The target is a helix-turn-helix domain-containing protein from Aliarcobacter: MQTIKTKSQTEQIKEWLEDGLPLTRIEAYNQGFGLNLPARINELKKQGLKIDWEPVEGSRERRYFLIGKNNNAK

The starting antibody Fv, numbered sequentially along each chain, is: VH: QVQLVQSGAEVKKPGSSVKVSCKASGYIFNDHSIHWVRQAPGQGLEWMGIIIILYNKVYYNQRFKGRVTITADESTSTAYMELSSLRSEDTAVYYCARTDGESNSLDYWGQGTLVTVSS VL: DIVMTQTPLSLSVTPGQPASISCRSSQDLVDSEDENLLHWYLQKPGQSPQLLIYKASNRASGVPDRFSGSGSGTDFTLKISRVEAEDVGVYYCMQTLMYPTTFGQGTKLEIK

Here is the predicted structure of the unmutated complex.
């Protein structure tokens, strides 16, 4: 039987990022968001989310985070 | 019309500290990280560190371990770099620069702040 | 730390002639999204650096099409098809794959 998740991996990652939490490929795997975080991030960018990233120490991986959600600064 | 405007030139004595400001305008301050880069006279560019303003997260070049403090004030859209225990070798132009979030290149730079450490 | 090595360190070019600047990194600059995180800057005399090329081959906004970037992995090239007087300055490559962010030593371009 397939997973019983009611949300797509893209939707789960979107909610994670919208909660103000950064995300790496390893954390996405551990949370059950699947194996291809970069592809999900690209899908979210195409939906209009502004996503930035920083390098993960000692690796070629990116740590993604959402930008532009809280427009309270002048 | 993205702008990064830095504080004016300073002359400092060895052993003192300097705090350089970088006021951002023309964009949403929290949407872009700010890097600090310096350039000694006649020399190349040397990266000092980065602040990810949205998360208030700072990474430093280990060469400056313990001497550099990078901060930001969201209410004034201003980033700061403080360098302590100044030496003559710290004489340089200090730049702030904004990341482009897609490429992480530095797409806009401040005008630079000359800090002279005189003996 | 990733070491960035530029060659030549200086060049003198007759106006209208091409110029080519090499940047080599001590490590492959390809990240997990298959992007080469190598960027080129020009610092004109008395000015702040300005972005020319990002991610190896993409021209920044407002940069003339005589500037082009190429390469991948560890070997990158900036080319100017026809050098003009306004191109005088120091050119730097920079990598953003890993902290600390590092620059090449710079290549000074002069007009002769």

Every structure and every judgment about binding here is predicted by computation, and none has been measured.

The first mutant changes D to S at light position 28, in CDR-L1, where the aspartate's backbone hydrogen-bonds to target R60. Predicted binding is diminished, so the starting design remains the parent sequence. The mutant cannot be placed reliably on the target. Serine has the same backbone atoms, so the aspartate may matter indirectly, through loop shape or its negative charge near the arginine.

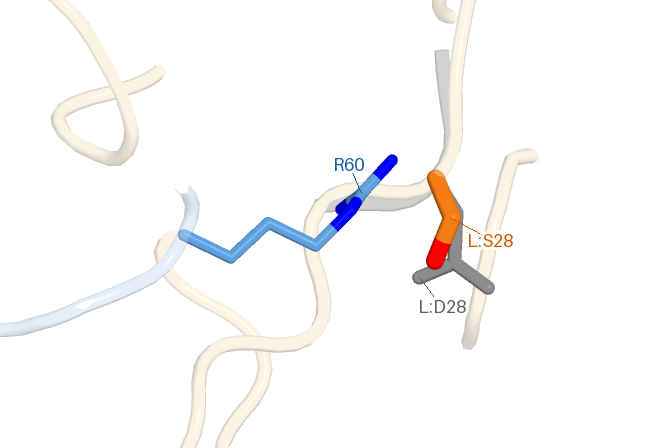
D to S at light position 28 beside target R60, with the old side chain gray, the new one orange and the target blue. Dashes in these pictures mark polar contacts in a single prediction; the text goes by what most predictions agree on, which may be fewer bonds.

In CDR-H2, heavy Y55 rests against target F65. After Y to N at this position, the binder is predicted to bind more loosely, and the tyrosine stays. No dependable model of the complex emerges, but a small polar amide is presumably a poor substitute for a ring against phenylalanine.

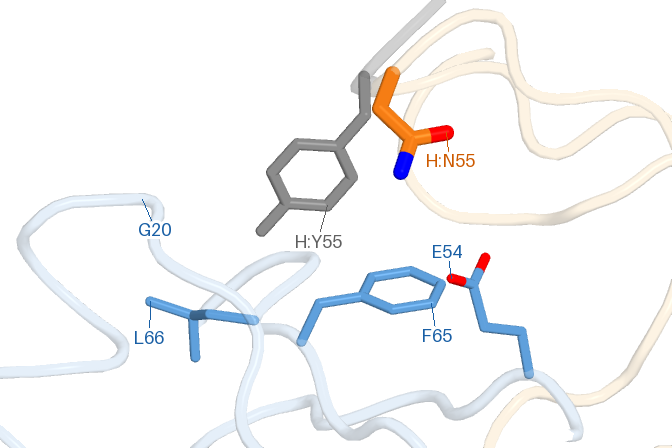
Y to N at heavy position 55, with target G20, E54, F65 and L66.

Heavy K57, in the same loop, forms a salt bridge with target E54 while lying near the like charge of target R63. Predicted binding after K to D at position 57 is worse than that of the parent sequence. Where the aspartate sits is uncertain. It could ease repulsion from the arginine, but turning the attraction to the glutamate into repulsion probably costs more.

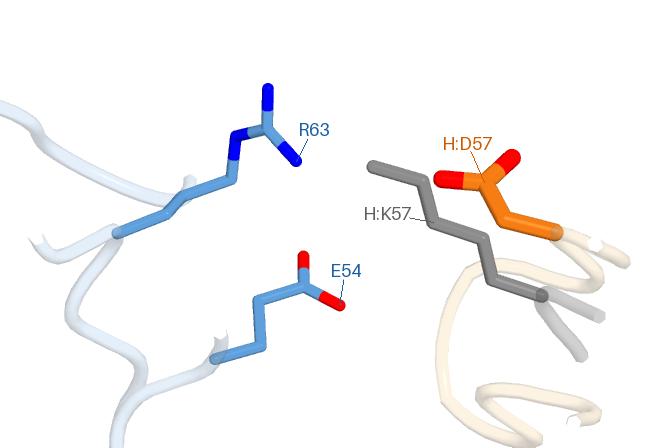
K to D at heavy position 57, with target E54 and R63.

The next change is I to E at heavy position 52, whose isoleucine lies against target E54 and F65. The modelled interaction suffers, and the binding geometry is left unresolved. Glutamate seems ill suited to both neighbours, bringing a negative charge up to another acid and to a nonpolar ring.

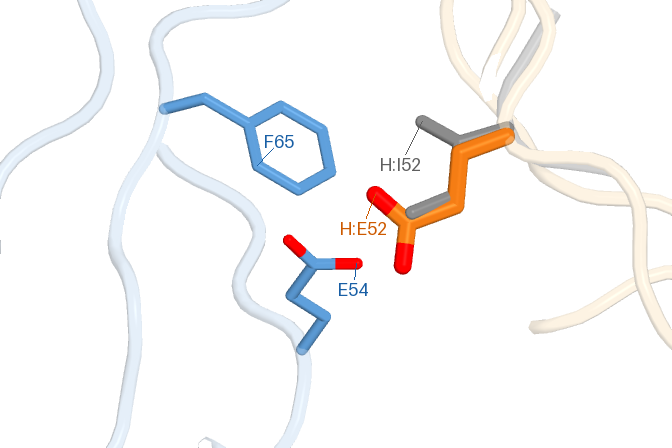
I to E at heavy position 52, laid onto the parent sequence's pose, with target E54 and F65.

Light T96, in CDR-L3, only grazes target W53. With T to R at position 96, the binder is expected to underperform the parent sequence. The prediction offers no trustworthy contacts for the arginine. There is little contact to lose here, so the trouble may lie in accommodating a long, charged side chain.

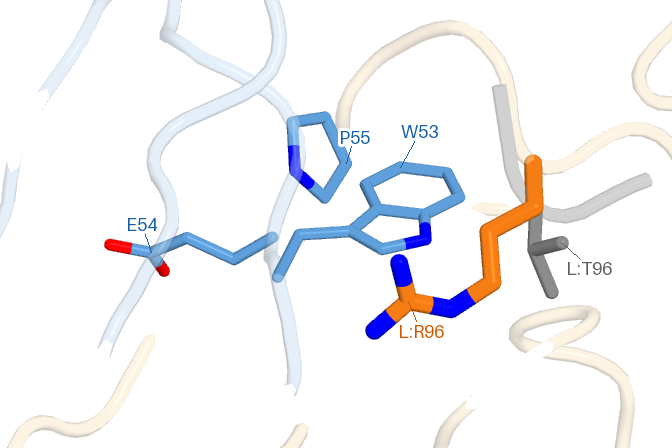
T to R at light position 96, with target W53, E54 and P55.

One mutant combines I to N at heavy position 28, Q to Y at light position 27 and D to S at light position 31. Heavy I28 touches target N71, light Q27 has no steady partner, and light D31 forms a salt bridge with target R62. The modelled interface is plausibly less stable, and no clear binding orientation emerges. Losing the charge pair or the isoleucine's packing could each account for this, but the changes cannot be separated.

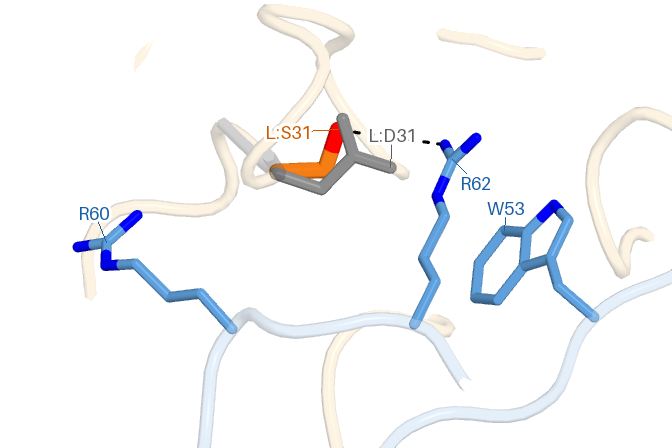
D to S at light position 31, with target W53, R60 and R62.

Another combination is Y to F at heavy position 55, E to R at heavy position 102 and D to L at light position 31. The tyrosine contacts target F65, while heavy E102 and light D31 pair with target K45 and R62, respectively. Predicted binding is diminished, with no reliable structure to inspect. Phenylalanine keeps the ring, so suspicion falls more on removing the acids that face basic target residues, though no single change can be blamed.

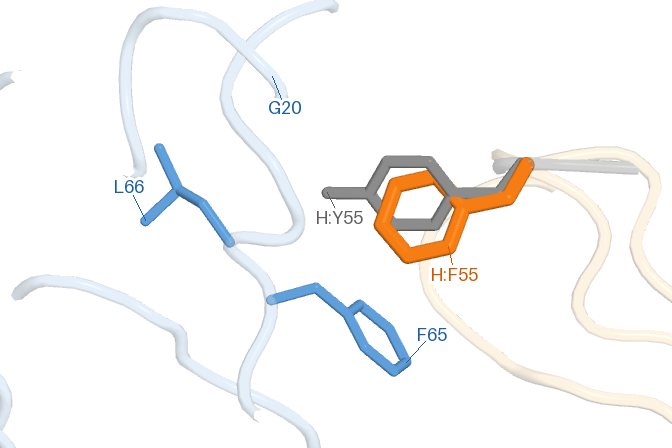
Y to F at heavy position 55, superimposed on the parent sequence's pose, with target G20, F65 and L66.

In the CDR3 loops, G to K at heavy position 101 comes with M to Y at light position 98 and Y to T at light position 99. The glycine brushes target I51, D52 and W53, the methionine skims target P55 and S59, and the tyrosine lies against that proline. After these changes, the binder is expected to bind more loosely, and the parent sequence is still the starting design. The mutant's placement is uncertain. Crowding by the larger side chains and loss of the ring against the proline are both possible causes.

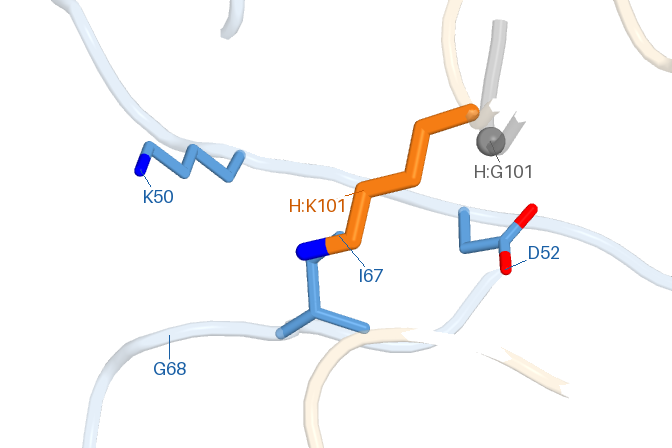
G to K at heavy position 101, laid onto the parent sequence's pose, with target K50, D52, I67 and G68.

Back in CDR-H2, heavy L54 sits against target I67. Predicted binding after L to V at position 54 is better than that of the parent sequence, and this mutant takes its place. The valine contacts both target F65 and I67, and farther off light S32 gains a hydrogen bond to target E61. The shorter, beta-branched side chain probably fits this hydrophobic stretch of strand more snugly.

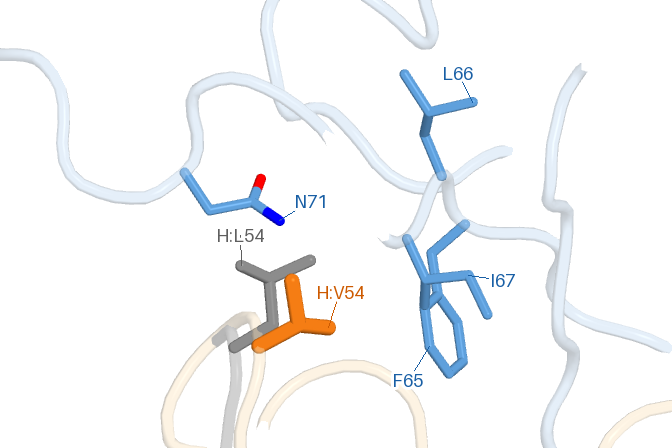
L to V at heavy position 54, with target F65, L66, I67 and N71.

Changing Y to F at light position 99 removes the hydroxyl from the ring that meets target P55. The computed interaction is essentially unaffected, and the parent sequence keeps tyrosine. Phenylalanine makes the same contact with the proline, suggesting that the ring does the work and the hydroxyl adds little.

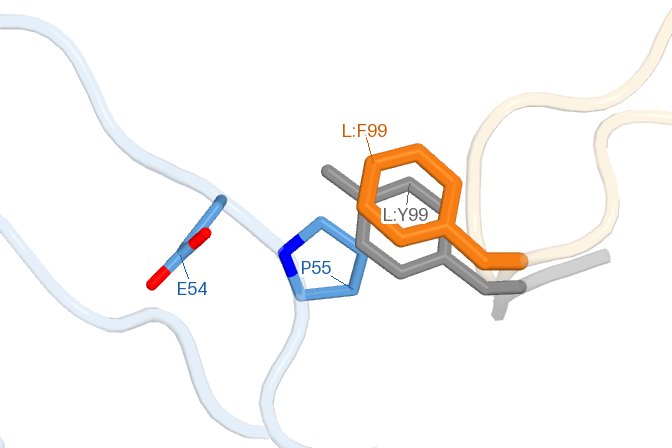
Y to F at light position 99, with target E54 and P55.

Heavy N30, in CDR-H1, makes only glancing contact with target I67. With N to D at position 30, the binder is expected to track the parent sequence closely, and the change is not kept. The aspartate is just as marginal against the isoleucine, so this position seems too peripheral for the charge to matter.

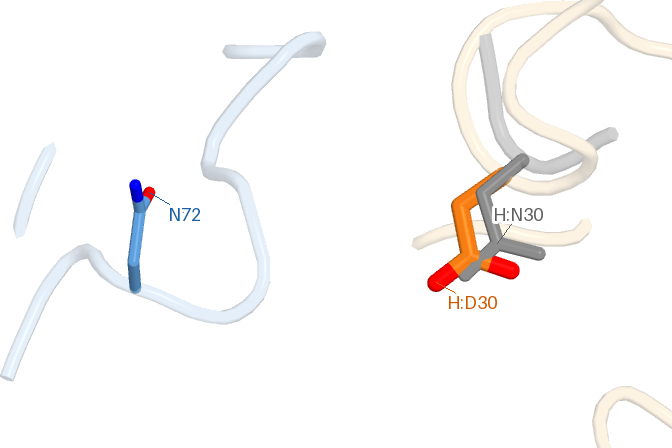
N to D at heavy position 30, with target N72.

The next mutant has L to I at light position 97, where the CDR-L3 leucine leans on target R60. The modelled interface is plausibly less stable. Isoleucine only brushes target P55 and R60, and CDR-L1 loosens its hold on that arginine too: light D28 loses its packing, and light V30 and S32 lose their backbone hydrogen bonds. The leucine's shape may help hold the arginine where the neighbouring loop can engage it.

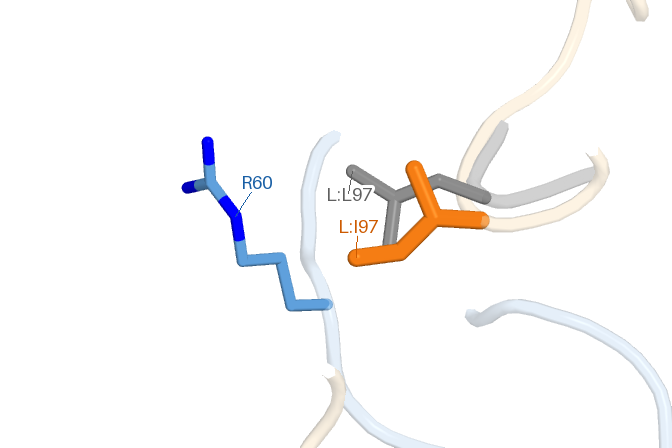
L to I at light position 97, with target R60.

Y to F at heavy position 59 is then combined with V to I at light position 30 and D to Y at light position 31. Heavy Y59 touches and hydrogen-bonds to target E54, the light V30 backbone bonds to target R60, and light D31 pairs with target R62. Predicted binding is greatly diminished, and no credible complex results. The mutant gives up a hydrogen-bonding hydroxyl and a charge while adding bulk to CDR-L1, any of which may contribute.

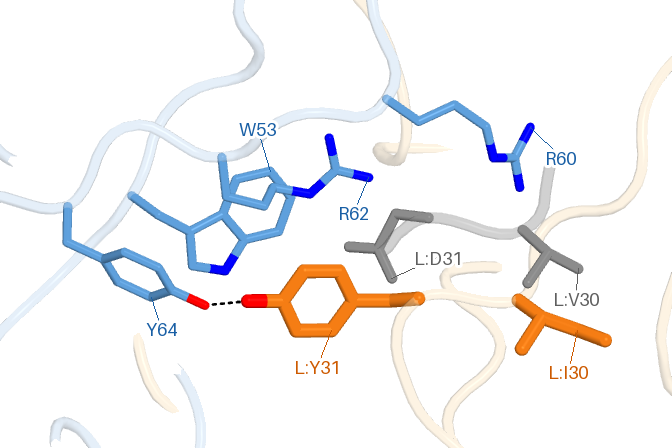
D to Y at light position 31 and V to I at light position 30, with target W53, R60, R62 and Y64.

On its own, D to E at light position 31 lengthens the acid paired with target R62 by one methylene. After this change, the binder is predicted to bind far more loosely. The glutamate's contacts cannot be assigned, but charge alone is evidently not enough. Every mutant that replaces this aspartate fares worse, consistent with a site that needs both its charge and its short reach.

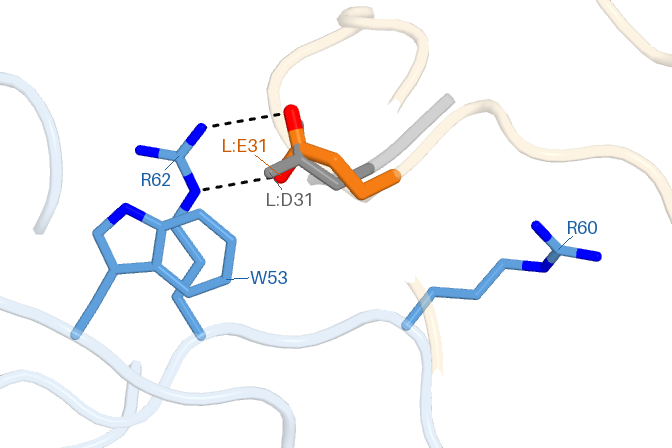
D to E at light position 31, with target W53, R60 and R62.

Nearby, light E33 lies against target P38 and R62, forming a salt bridge with the arginine and a hydrogen bond to target Y64. Predicted binding after E to R at position 33 is worse than that of the parent sequence. The new arginine keeps the packing and hydrogen-bonds to target N42 and the target P38 backbone, while light E35 picks up a salt bridge with target R62. These gains apparently fail to offset losing the glutamate's bonds and placing a positive charge beside target R62.

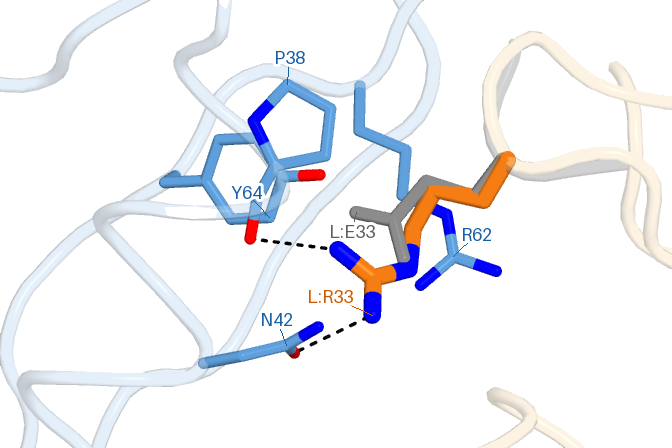
E to R at light position 33, with target P38, N42, R62 and Y64.

In CDR-H3, heavy N104 rests on target W53 and hydrogen-bonds to its backbone. With N to H at position 104, the modelled interaction benefits, and the histidine joins heavy V54 in the parent sequence. It keeps the asparagine's contacts and adds a hydrogen bond to target D52. Elsewhere, heavy E102 regains its salt bridge with target K45 and light M98 settles against target S59, while heavy D31 loses its bond to the target G68 backbone. The imidazole probably suits this strand because it offers both a flat packing face and hydrogen-bonding nitrogens.

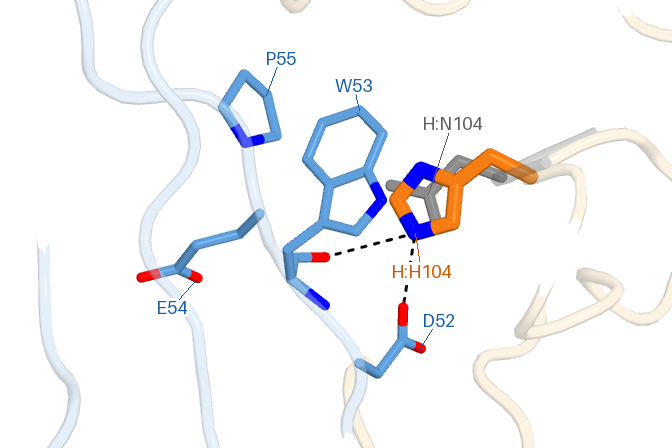
N to H at heavy position 104, with target D52, W53, E54 and P55.

Light E35, in CDR-L1, scarcely reaches target R62 in this parent sequence. With E to D at position 35, the binder is predicted to perform about as before, so the change is not adopted. The aspartate does form a salt bridge with that arginine, but light L97 and M98 lose their packing on target R60 and S59, respectively. The gain and the losses may roughly cancel.

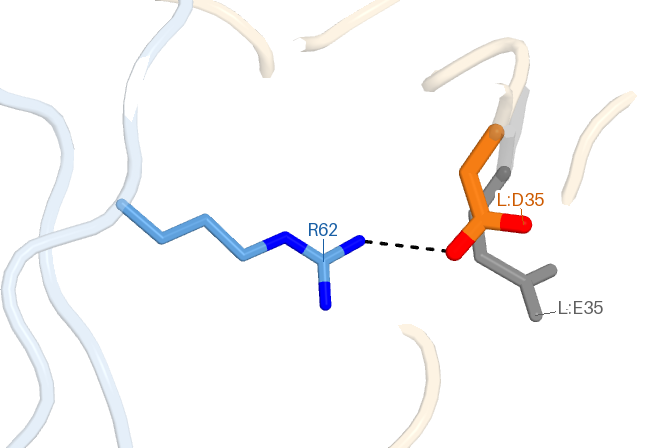
E to D at light position 35, with target R62.

A further mutant combines E to D at light position 35 with G to T at heavy position 101 and M to Q at light position 98. Beforehand, the glutamate and glycine lightly touch target R62 and D52, respectively, and the methionine lies against target S59. The modelled interface is plausibly more stable, and all three changes are kept.

Heavy T101 now sits against target D52, light D35 pairs with target R62, and light Q98 hydrogen-bonds to the backbone of target V56, G58 and S59. Heavy E102 loses its salt bridge with target K45, and light L97 its packing on target R60. Since light D35 alone makes little difference, the gain probably involves the threonine filling space, the glutamine's amide satisfying a loop backbone, or both.

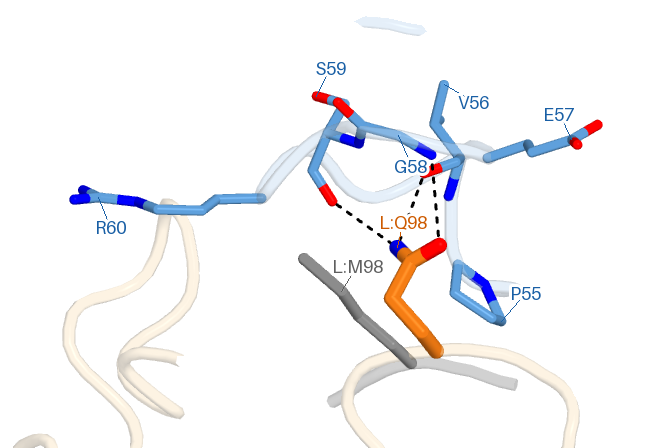
M to Q at light position 98, with the target stretch from P55 to R60.

This mutant is the best design overall, with a confidently modelled interface and far better predicted binding than the start. It carries heavy V54, T101 and H104 with light D35 and Q98: VH: QVQLVQSGAEVKKPGSSVKVSCKASGYIFNDHSIHWVRQAPGQGLEWMGIIIIVYNKVYYNQRFKGRVTITADESTSTAYMELSSLRSEDTAVYYCARTDTESHSLDYWGQGTLVTVSS VL: DIVMTQTPLSLSVTPGQPASISCRSSQDLVDSEDDNLLHWYLQKPGQSPQLLIYKASNRASGVPDRFSGSGSGTDFTLKISRVEAEDVGVYYCMQTLQYPTTFGQGTKLEIK

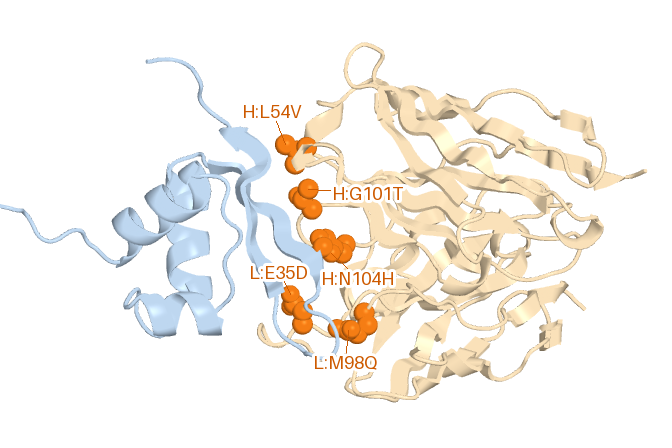
The whole final complex, with the target pale blue, the binder pale orange and the side chains that differ from the start as orange spheres.

Against this target, the predictions favor a heavy chain that covers target F65 and I67 with nonpolar side chains: isoleucine at heavy 52, a compact valine at heavy 54 and tyrosine at heavy 55. Target E54 is best met by a positive charge and a hydrogen-bond donor, here heavy K57 and Y59. Along target D52 and W53, they favor histidine at heavy 104 and, on less direct evidence, threonine at heavy 101.

On the light chain, they favor acids around target R62, above all aspartate at light 31, with glutamate at light 33 and either acid at light 35. Target R60 is held through the backbones of light V30 and S32, with leucine preferred to isoleucine at light 97. An aromatic ring at light 99 suits target P55, and glutamine at light 98 appears to suit the adjoining target loop.

The predictions argue against acids facing target E54, a positive charge beside target R62, arginine at light 96 and small polar replacements for heavy Y55 or light D28. Near target R60 and R62, even a conservative change in length or branching can cost predicted binding.